The target was an Hpt domain-containing protein from Pararhodobacter zhoushanensis, possibly a single domain of it. The site lay almost entirely on helices and mixed hydrophobic side chains with charged ones, many of them acidic. The binder was a nanobody, numbered here sequentially along its chain. Every structure and outcome described was computed, not measured.

Target sequence: MIDWEHVNQLRTDVGDGFDDIVEVFLQEVSDRLARVDVDADLQTLAADLHFLKGAALNLGFQDFAERCARGEDSAMAGRRGEVTLSELIQSFEDTRAAFVSGLSRQAA

Starting nanobody: QVQLQESGGGLVQAGGSLRLSCAVSGISFSYLEMYWYRQAPGKQRELVAIIFASGNTYYADSAKGRFTISRDNTKNTVYLQMDNLKPEDTAVYYCNAREDIDSYWGQGTQVTVSS

At the start, the binder's CDR2 lay across the target's Ile21, Val24, Phe25 and Glu28. CDR1 reached His50 and Phe51, CDR3 reached Leu57, and framework residues met Asp13 and Val14. Each variant was compared with its parent, the best design up to that point.

## Y31L/S54R

The first variant, Y31L/S54R, was less likely to bind, by the model. In the parent, Tyr31 of CDR1 rested against the target's His50 and Phe51, and Ser54 of CDR2 hydrogen-bonded to Glu28. Arginine might seem a natural partner for that glutamate, but the variant could not be placed reliably, and neither mutation could be blamed alone.

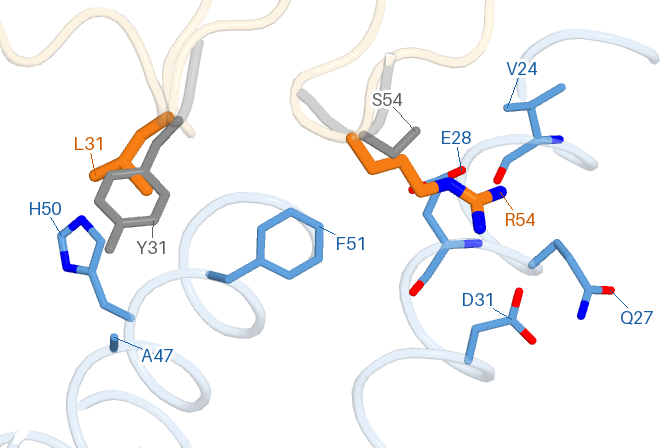
Y31L/S54R overlaid on the parent's pose near target Glu28, His50 and Phe51, with old side chains gray, new ones orange and target residues blue. Only one of the repeated predictions is pictured each time, with dashes for its possible hydrogen bonds; some don't hold up in repeat predictions, and the text doesn't count them.

## N56R

N56R, in CDR2, was predicted to be helpful. Asparagine had offered a hydrogen bond to the target's Glu28. Arginine formed salt bridges with both Glu28 and Asp31 and lay along Val24, so its length and positive charge probably both suited this acidic stretch of helix. The variant became the parent.

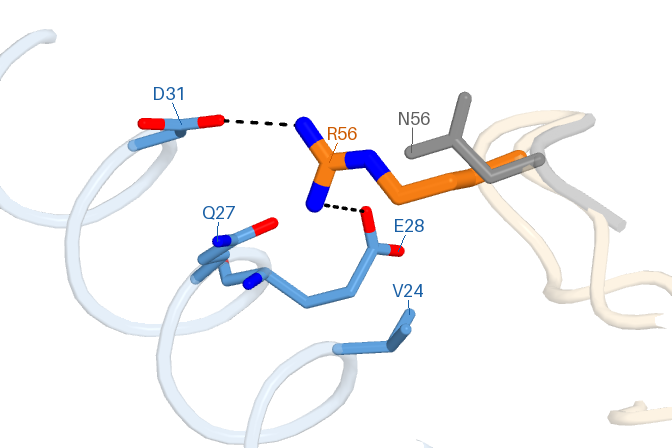
N56R beside target Val24, Gln27, Glu28 and Asp31.

## S54L

S54L was predicted to be harmless, though no improvement. Leucine gave up serine's hydroxyl, but bonded to the target's Glu28 through its backbone and packed against Glu28, Arg32 and Phe51. The binder's Arg56 also reached Gln27. Gains and losses apparently balanced, and serine stayed.

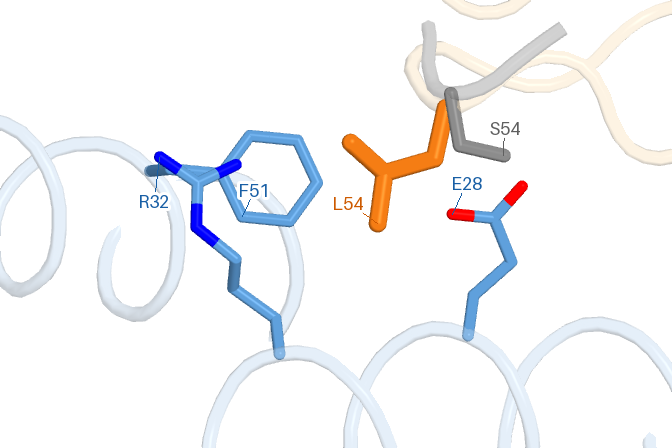
S54L among target Glu28, Arg32 and Phe51.

## Y31D/S54D

Y31D/S54D was expected to hurt badly. It removed the ring that touched the target's His50 and replaced the serine bonded to Glu28 with a like charge. Lost packing and repulsion were both plausible causes, but no dependable pose emerged to show either.

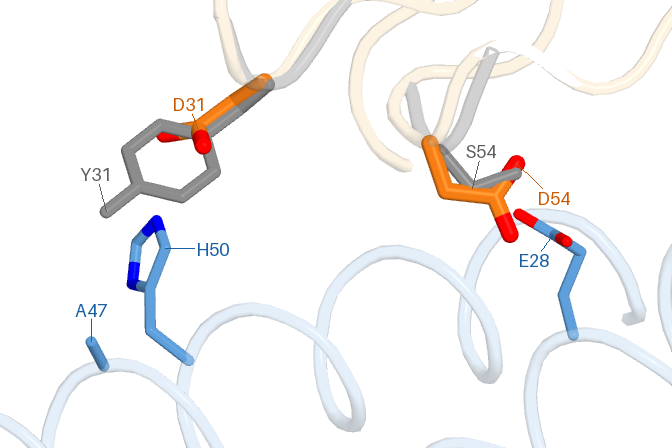
Y31D/S54D overlaid on the parent's pose near target Glu28, Ala47 and His50.

## Y31S/S54Q

By the score, Y31S/S54Q was far inferior. The same contacts with the target's His50 and Glu28 were at stake, this time with neutral replacements, and the binder's position was again uncertain. All three variants lacking Tyr31 had fared poorly, which suggested the ring mattered, although each also changed Ser54.

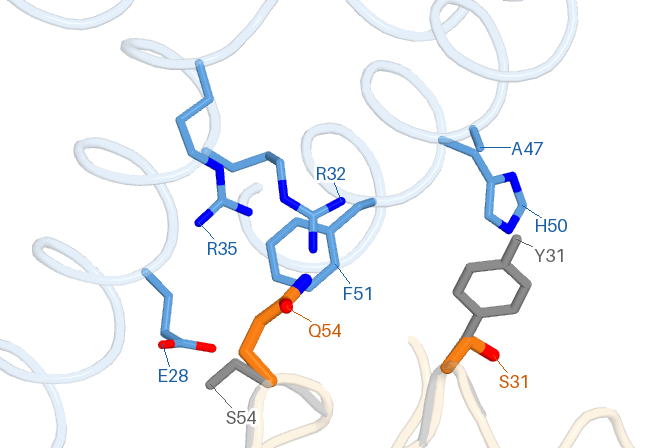
Y31S/S54Q overlaid on the parent's pose near target Glu28, Arg32, His50 and Phe51.

## R56N/Y58F

The model made R56N/Y58F much less likely to bind, and gave it no trustworthy pose. Returning to asparagine surrendered the salt bridges to the target's Glu28 and Asp31, while phenylalanine removed the hydroxyl from a CDR2 ring lying on Asp20 and Ile21. Undoing the earlier gain probably explained at least part of the drop.

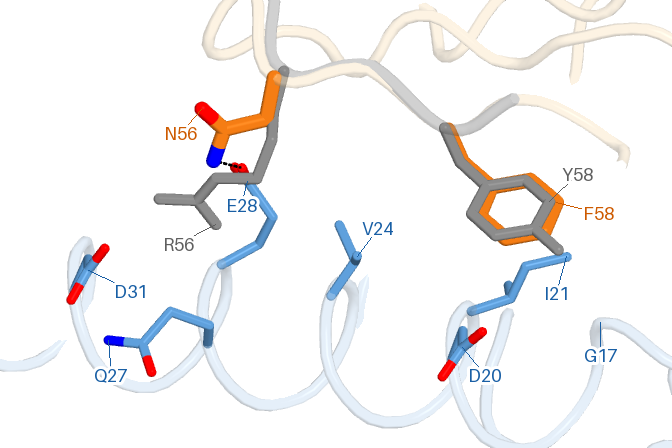
R56N/Y58F along target Asp20, Ile21, Val24, Glu28 and Asp31.

## A53S/S54M

A53S/S54M was predicted to be harmful. The binder's Ala53 had touched the target's Phe51, and Ser54 had bonded to Glu28. A hydroxyl may have suited that aromatic neighbor less well than a methyl, and methionine could not replace serine's side-chain bond, but the complex was too uncertain to separate the effects.

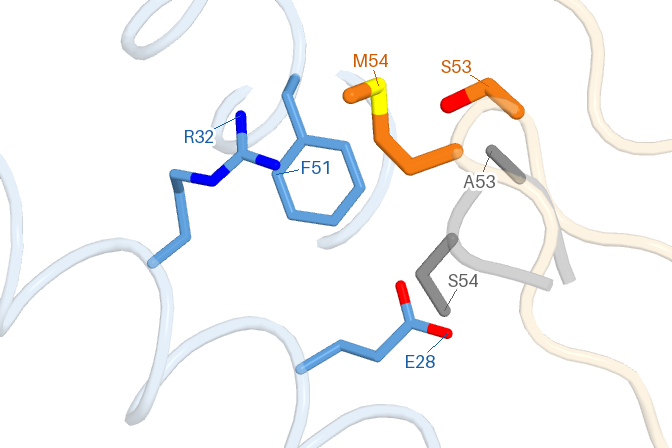
A53S/S54M near target Glu28, Arg32 and Phe51.

## F52Y

F52Y, in CDR2, was expected neither to help nor to hurt. Tyrosine kept phenylalanine's packing on the target's Val24 and Phe25, added Glu28, and hydrogen-bonded to the backbone of Ile21. Burying a hydroxyl costs it its contact with water, which may have offset the new bond. The parent was retained.

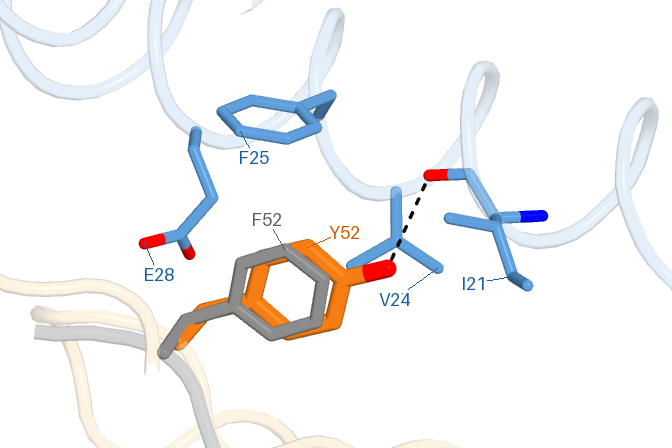
F52Y against target Ile21, Val24, Phe25 and Glu28.

## F52R/Y58W

F52R/Y58W proved far inferior by the score. It put a charge where phenylalanine had covered the target's Val24 and Phe25, and a larger ring where tyrosine had met Asp20 and Ile21. Arginine on a hydrophobic patch was the likelier problem, though with no credible pose this remained an inference.

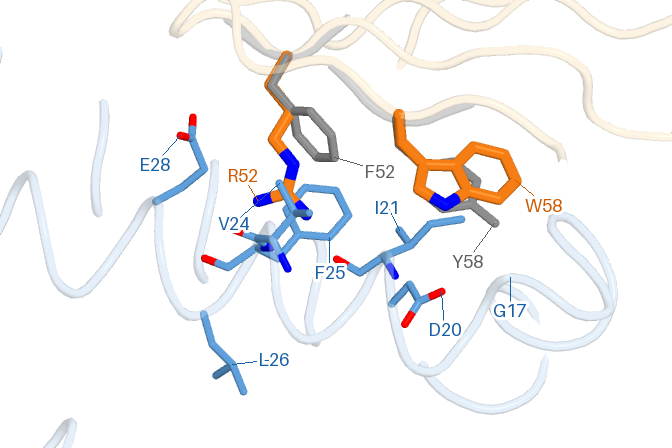
F52R/Y58W overlaid on the parent's pose near target Asp20, Ile21, Val24 and Phe25.

## E33N/F52Y

With E33N/F52Y, the binder was about as likely to bind as its parent, by the model. Tyr52 repeated its earlier contacts, and Asn33 in CDR1 touched the target's Phe25 just as glutamate had. The charge at position 33 seemed dispensable here, and neither mutation was kept.

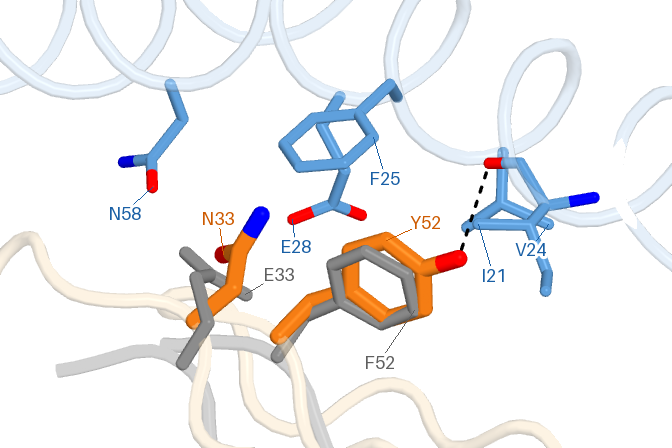
E33N/F52Y near target Ile21, Val24, Phe25, Glu28 and Asn58.

## I50L

I50L, in CDR2, was expected to hurt. Isoleucine had packed against the target's Ile21, whereas leucine held no consistent contact with the target. The two are equal in size and similarly hydrophobic, so the position of the branch probably decided the fit.

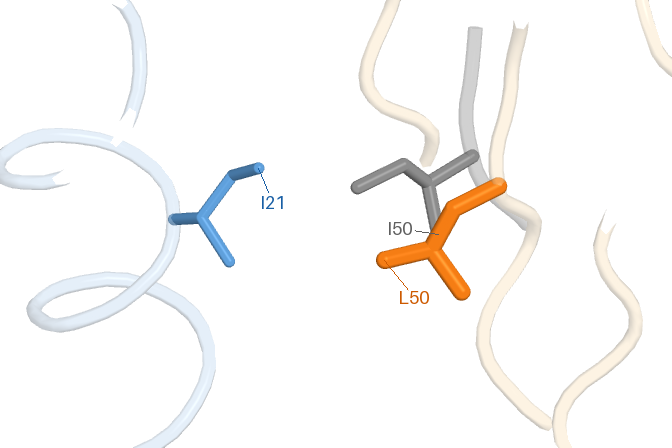
I50L next to target Ile21.

## F52L/I101E

F52L/I101E was superior by the score and became the parent. Leu52 kept the target's Phe25, trading Val24 for Glu28. In CDR3, Ile101 had only grazed the target's His6, and glutamate only grazed Leu57 and Gln62.

The wider interface shifted too. The binder's Asp100 gained a salt bridge to Lys53 and Arg56 reached Gln27, while Arg98 lost its bridge to Asp13, and Glu33 and Leu47 lost some packing. The benefit could not be assigned to either mutation alone.

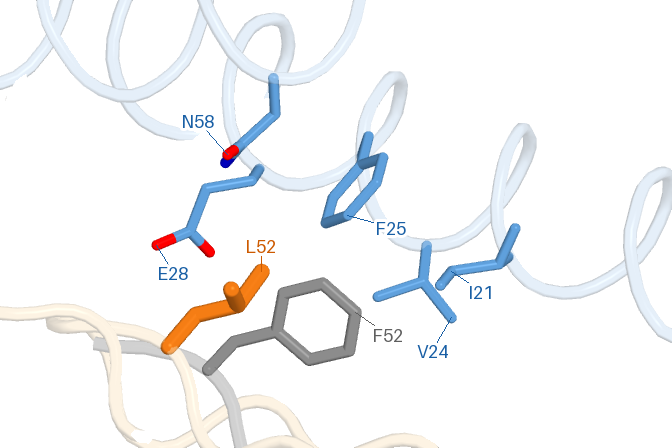
F52L near target Ile21, Val24, Phe25 and Glu28.

## R56T

R56T was predicted to be very harmful. Arginine had lain along the target's Val24 and Gln27 and paired with Glu28 and Asp31. Short, neutral threonine could supply neither the reach nor the charge, which probably explained why the model found no convincing placement.

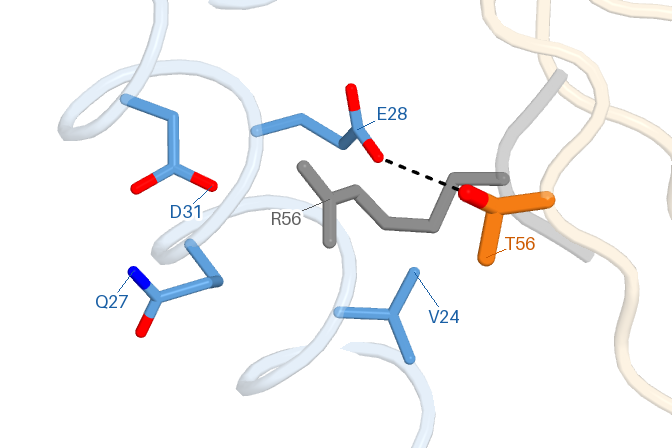
R56T facing target Val24, Gln27, Glu28 and Asp31.

## Y58R/E101L

Y58R/E101L left the binder far less likely to bind, by the model, and its orientation unresolved. The binder lost the ring resting on the target's Ile21, along with the glutamate near Leu57 and Gln62. Arginine may have covered Ile21 poorly despite the acids nearby, but the second mutation could also have contributed.

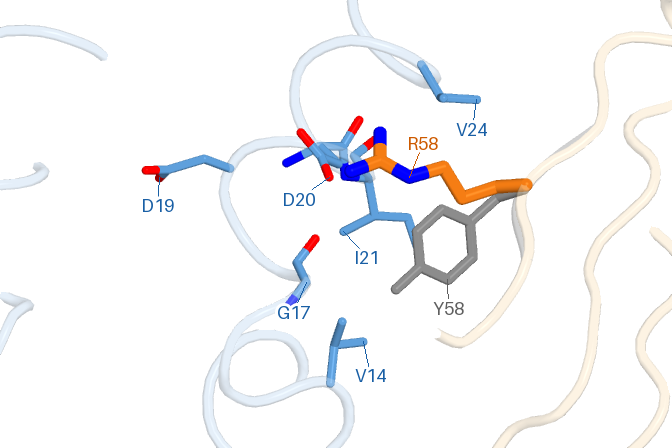
Y58R overlaid on the parent's pose near target Val14, Asp20, Ile21 and Val24.

## S54T/T57N

S54T/T57N was expected to hurt severely. The binder's Ser54 had bonded to the target's Glu28 through both side chain and backbone, while Thr57 merely brushed Val24. These modest changes may have disturbed the shape of CDR2, but no reliable pose emerged, and the old contacts did not explain so large a loss.

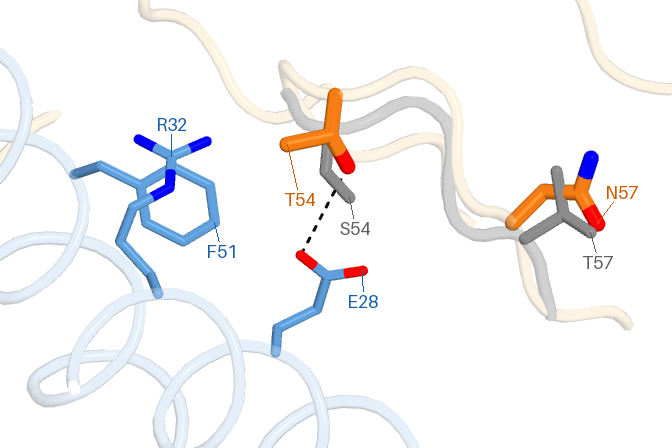
S54T/T57N near target Glu28, Arg32 and Phe51.

## E101K

By the score, E101K was inferior. Lysine, like glutamate, made only glancing contact with the target's Leu57 and Gln62, and the binder's Arg98 even regained its salt bridge to Asp13. The contacts did not account for the result, though a positive charge may have been unwelcome in the region of the target's Lys53.

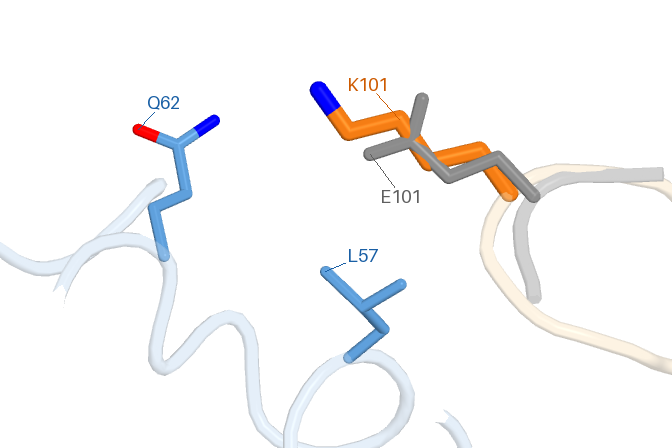
E101K near target Leu57 and Gln62.

## E33D/Y58W

E33D/Y58W was expected to help greatly, and it became the parent. Tyr58 had packed only on the target's Ile21, but tryptophan spread across Val14, Gly17, Asp20, Ile21 and Val24 and hydrogen-bonded to Asp20. Asp33 preserved the bond to the target's Asn58 that Glu33 made in the parent, and the binder's Tyr35 added another. Its Tyr31 also gained Phe51, and Tyr37 bonded to Asp13.

The broad indole looked like the main contributor, although it was never tested alone. Its success here also suggested that arginine had been the trouble in F52R/Y58W.

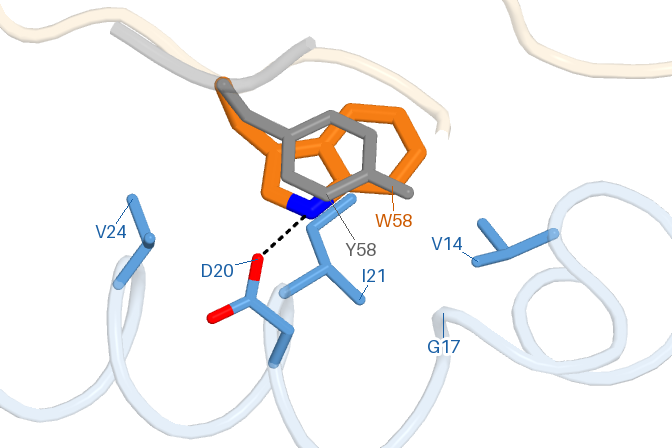
Y58W over target Val14, Gly17, Asp20, Ile21 and Val24.

## F29L/E99Y

F29L/E99Y was predicted to be helpful and was carried forward. Position 29 in CDR1 had no lasting target contact before or after. In CDR3, Glu99 had scarcely reached the target's His50, whereas tyrosine packed against it. The binder's Tyr31 let go of His50, and the hydrogen bonds from Tyr37 to Asp13 and Trp58 to Asp20 disappeared. The new ring may have outweighed these losses, though an indirect effect of Leu29 remained possible.

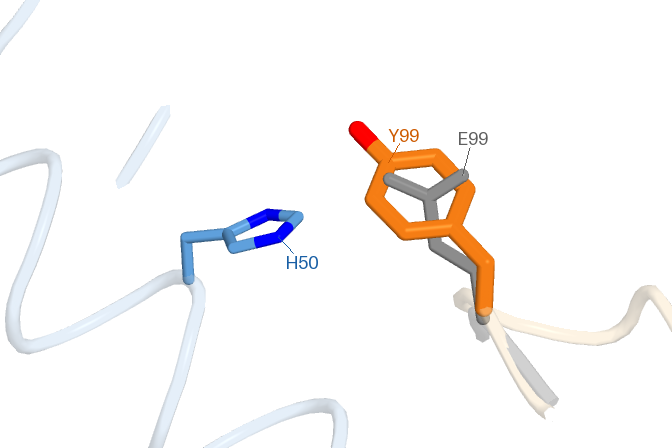
E99Y beside target His50.

## The final design and the target's preferences

That last variant was the best overall. It carried F29L/E33D/F52L/N56R/Y58W/E99Y/I101E, had a confidently modelled interface, and was far more likely to bind than the starting nanobody, by the model.

Final nanobody: QVQLQESGGGLVQAGGSLRLSCAVSGISLSYLDMYWYRQAPGKQRELVAIILASGRTWYADSAKGRFTISRDNTKNTVYLQMDNLKPEDTAVYYCNARYDEDSYWGQGTQVTVSS

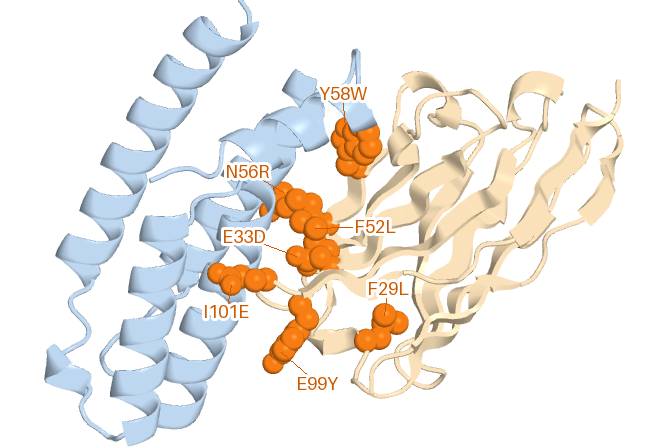
The whole final complex, with the target pale blue, the binder pale orange and side chains that differ from the start as orange spheres.

The predictions favored a binder anchored by CDR2. The clearest preference was for arginine at position 56, long and positive enough to bridge the target's Glu28 and Asp31. Beside it, the hydrophobic patch around the target's Ile21, Val24 and Phe25 suited a broad tryptophan at 58, isoleucine at 50, and leucine or an aromatic ring at 52.

Around that core, the model favored Tyr31 and Ala53 against the target's Phe51, Tyr99 against His50, and Asp33 and Tyr35 bonded to Asn58. Serine at 54 served the target's Glu28, with leucine tolerated. Binder Asp100 paired with Lys53, while framework Arg45 and Lys64 paired with the target's Asp13 and Asp20.

The predictions argued against short neutral residues at binder position 56, leucine at 50 and lysine at 101. More tentatively, because these mutations came in pairs, they discouraged losing the ring at 31, placing an acid at 54, or putting arginine on the hydrophobic patch at 52 or 58.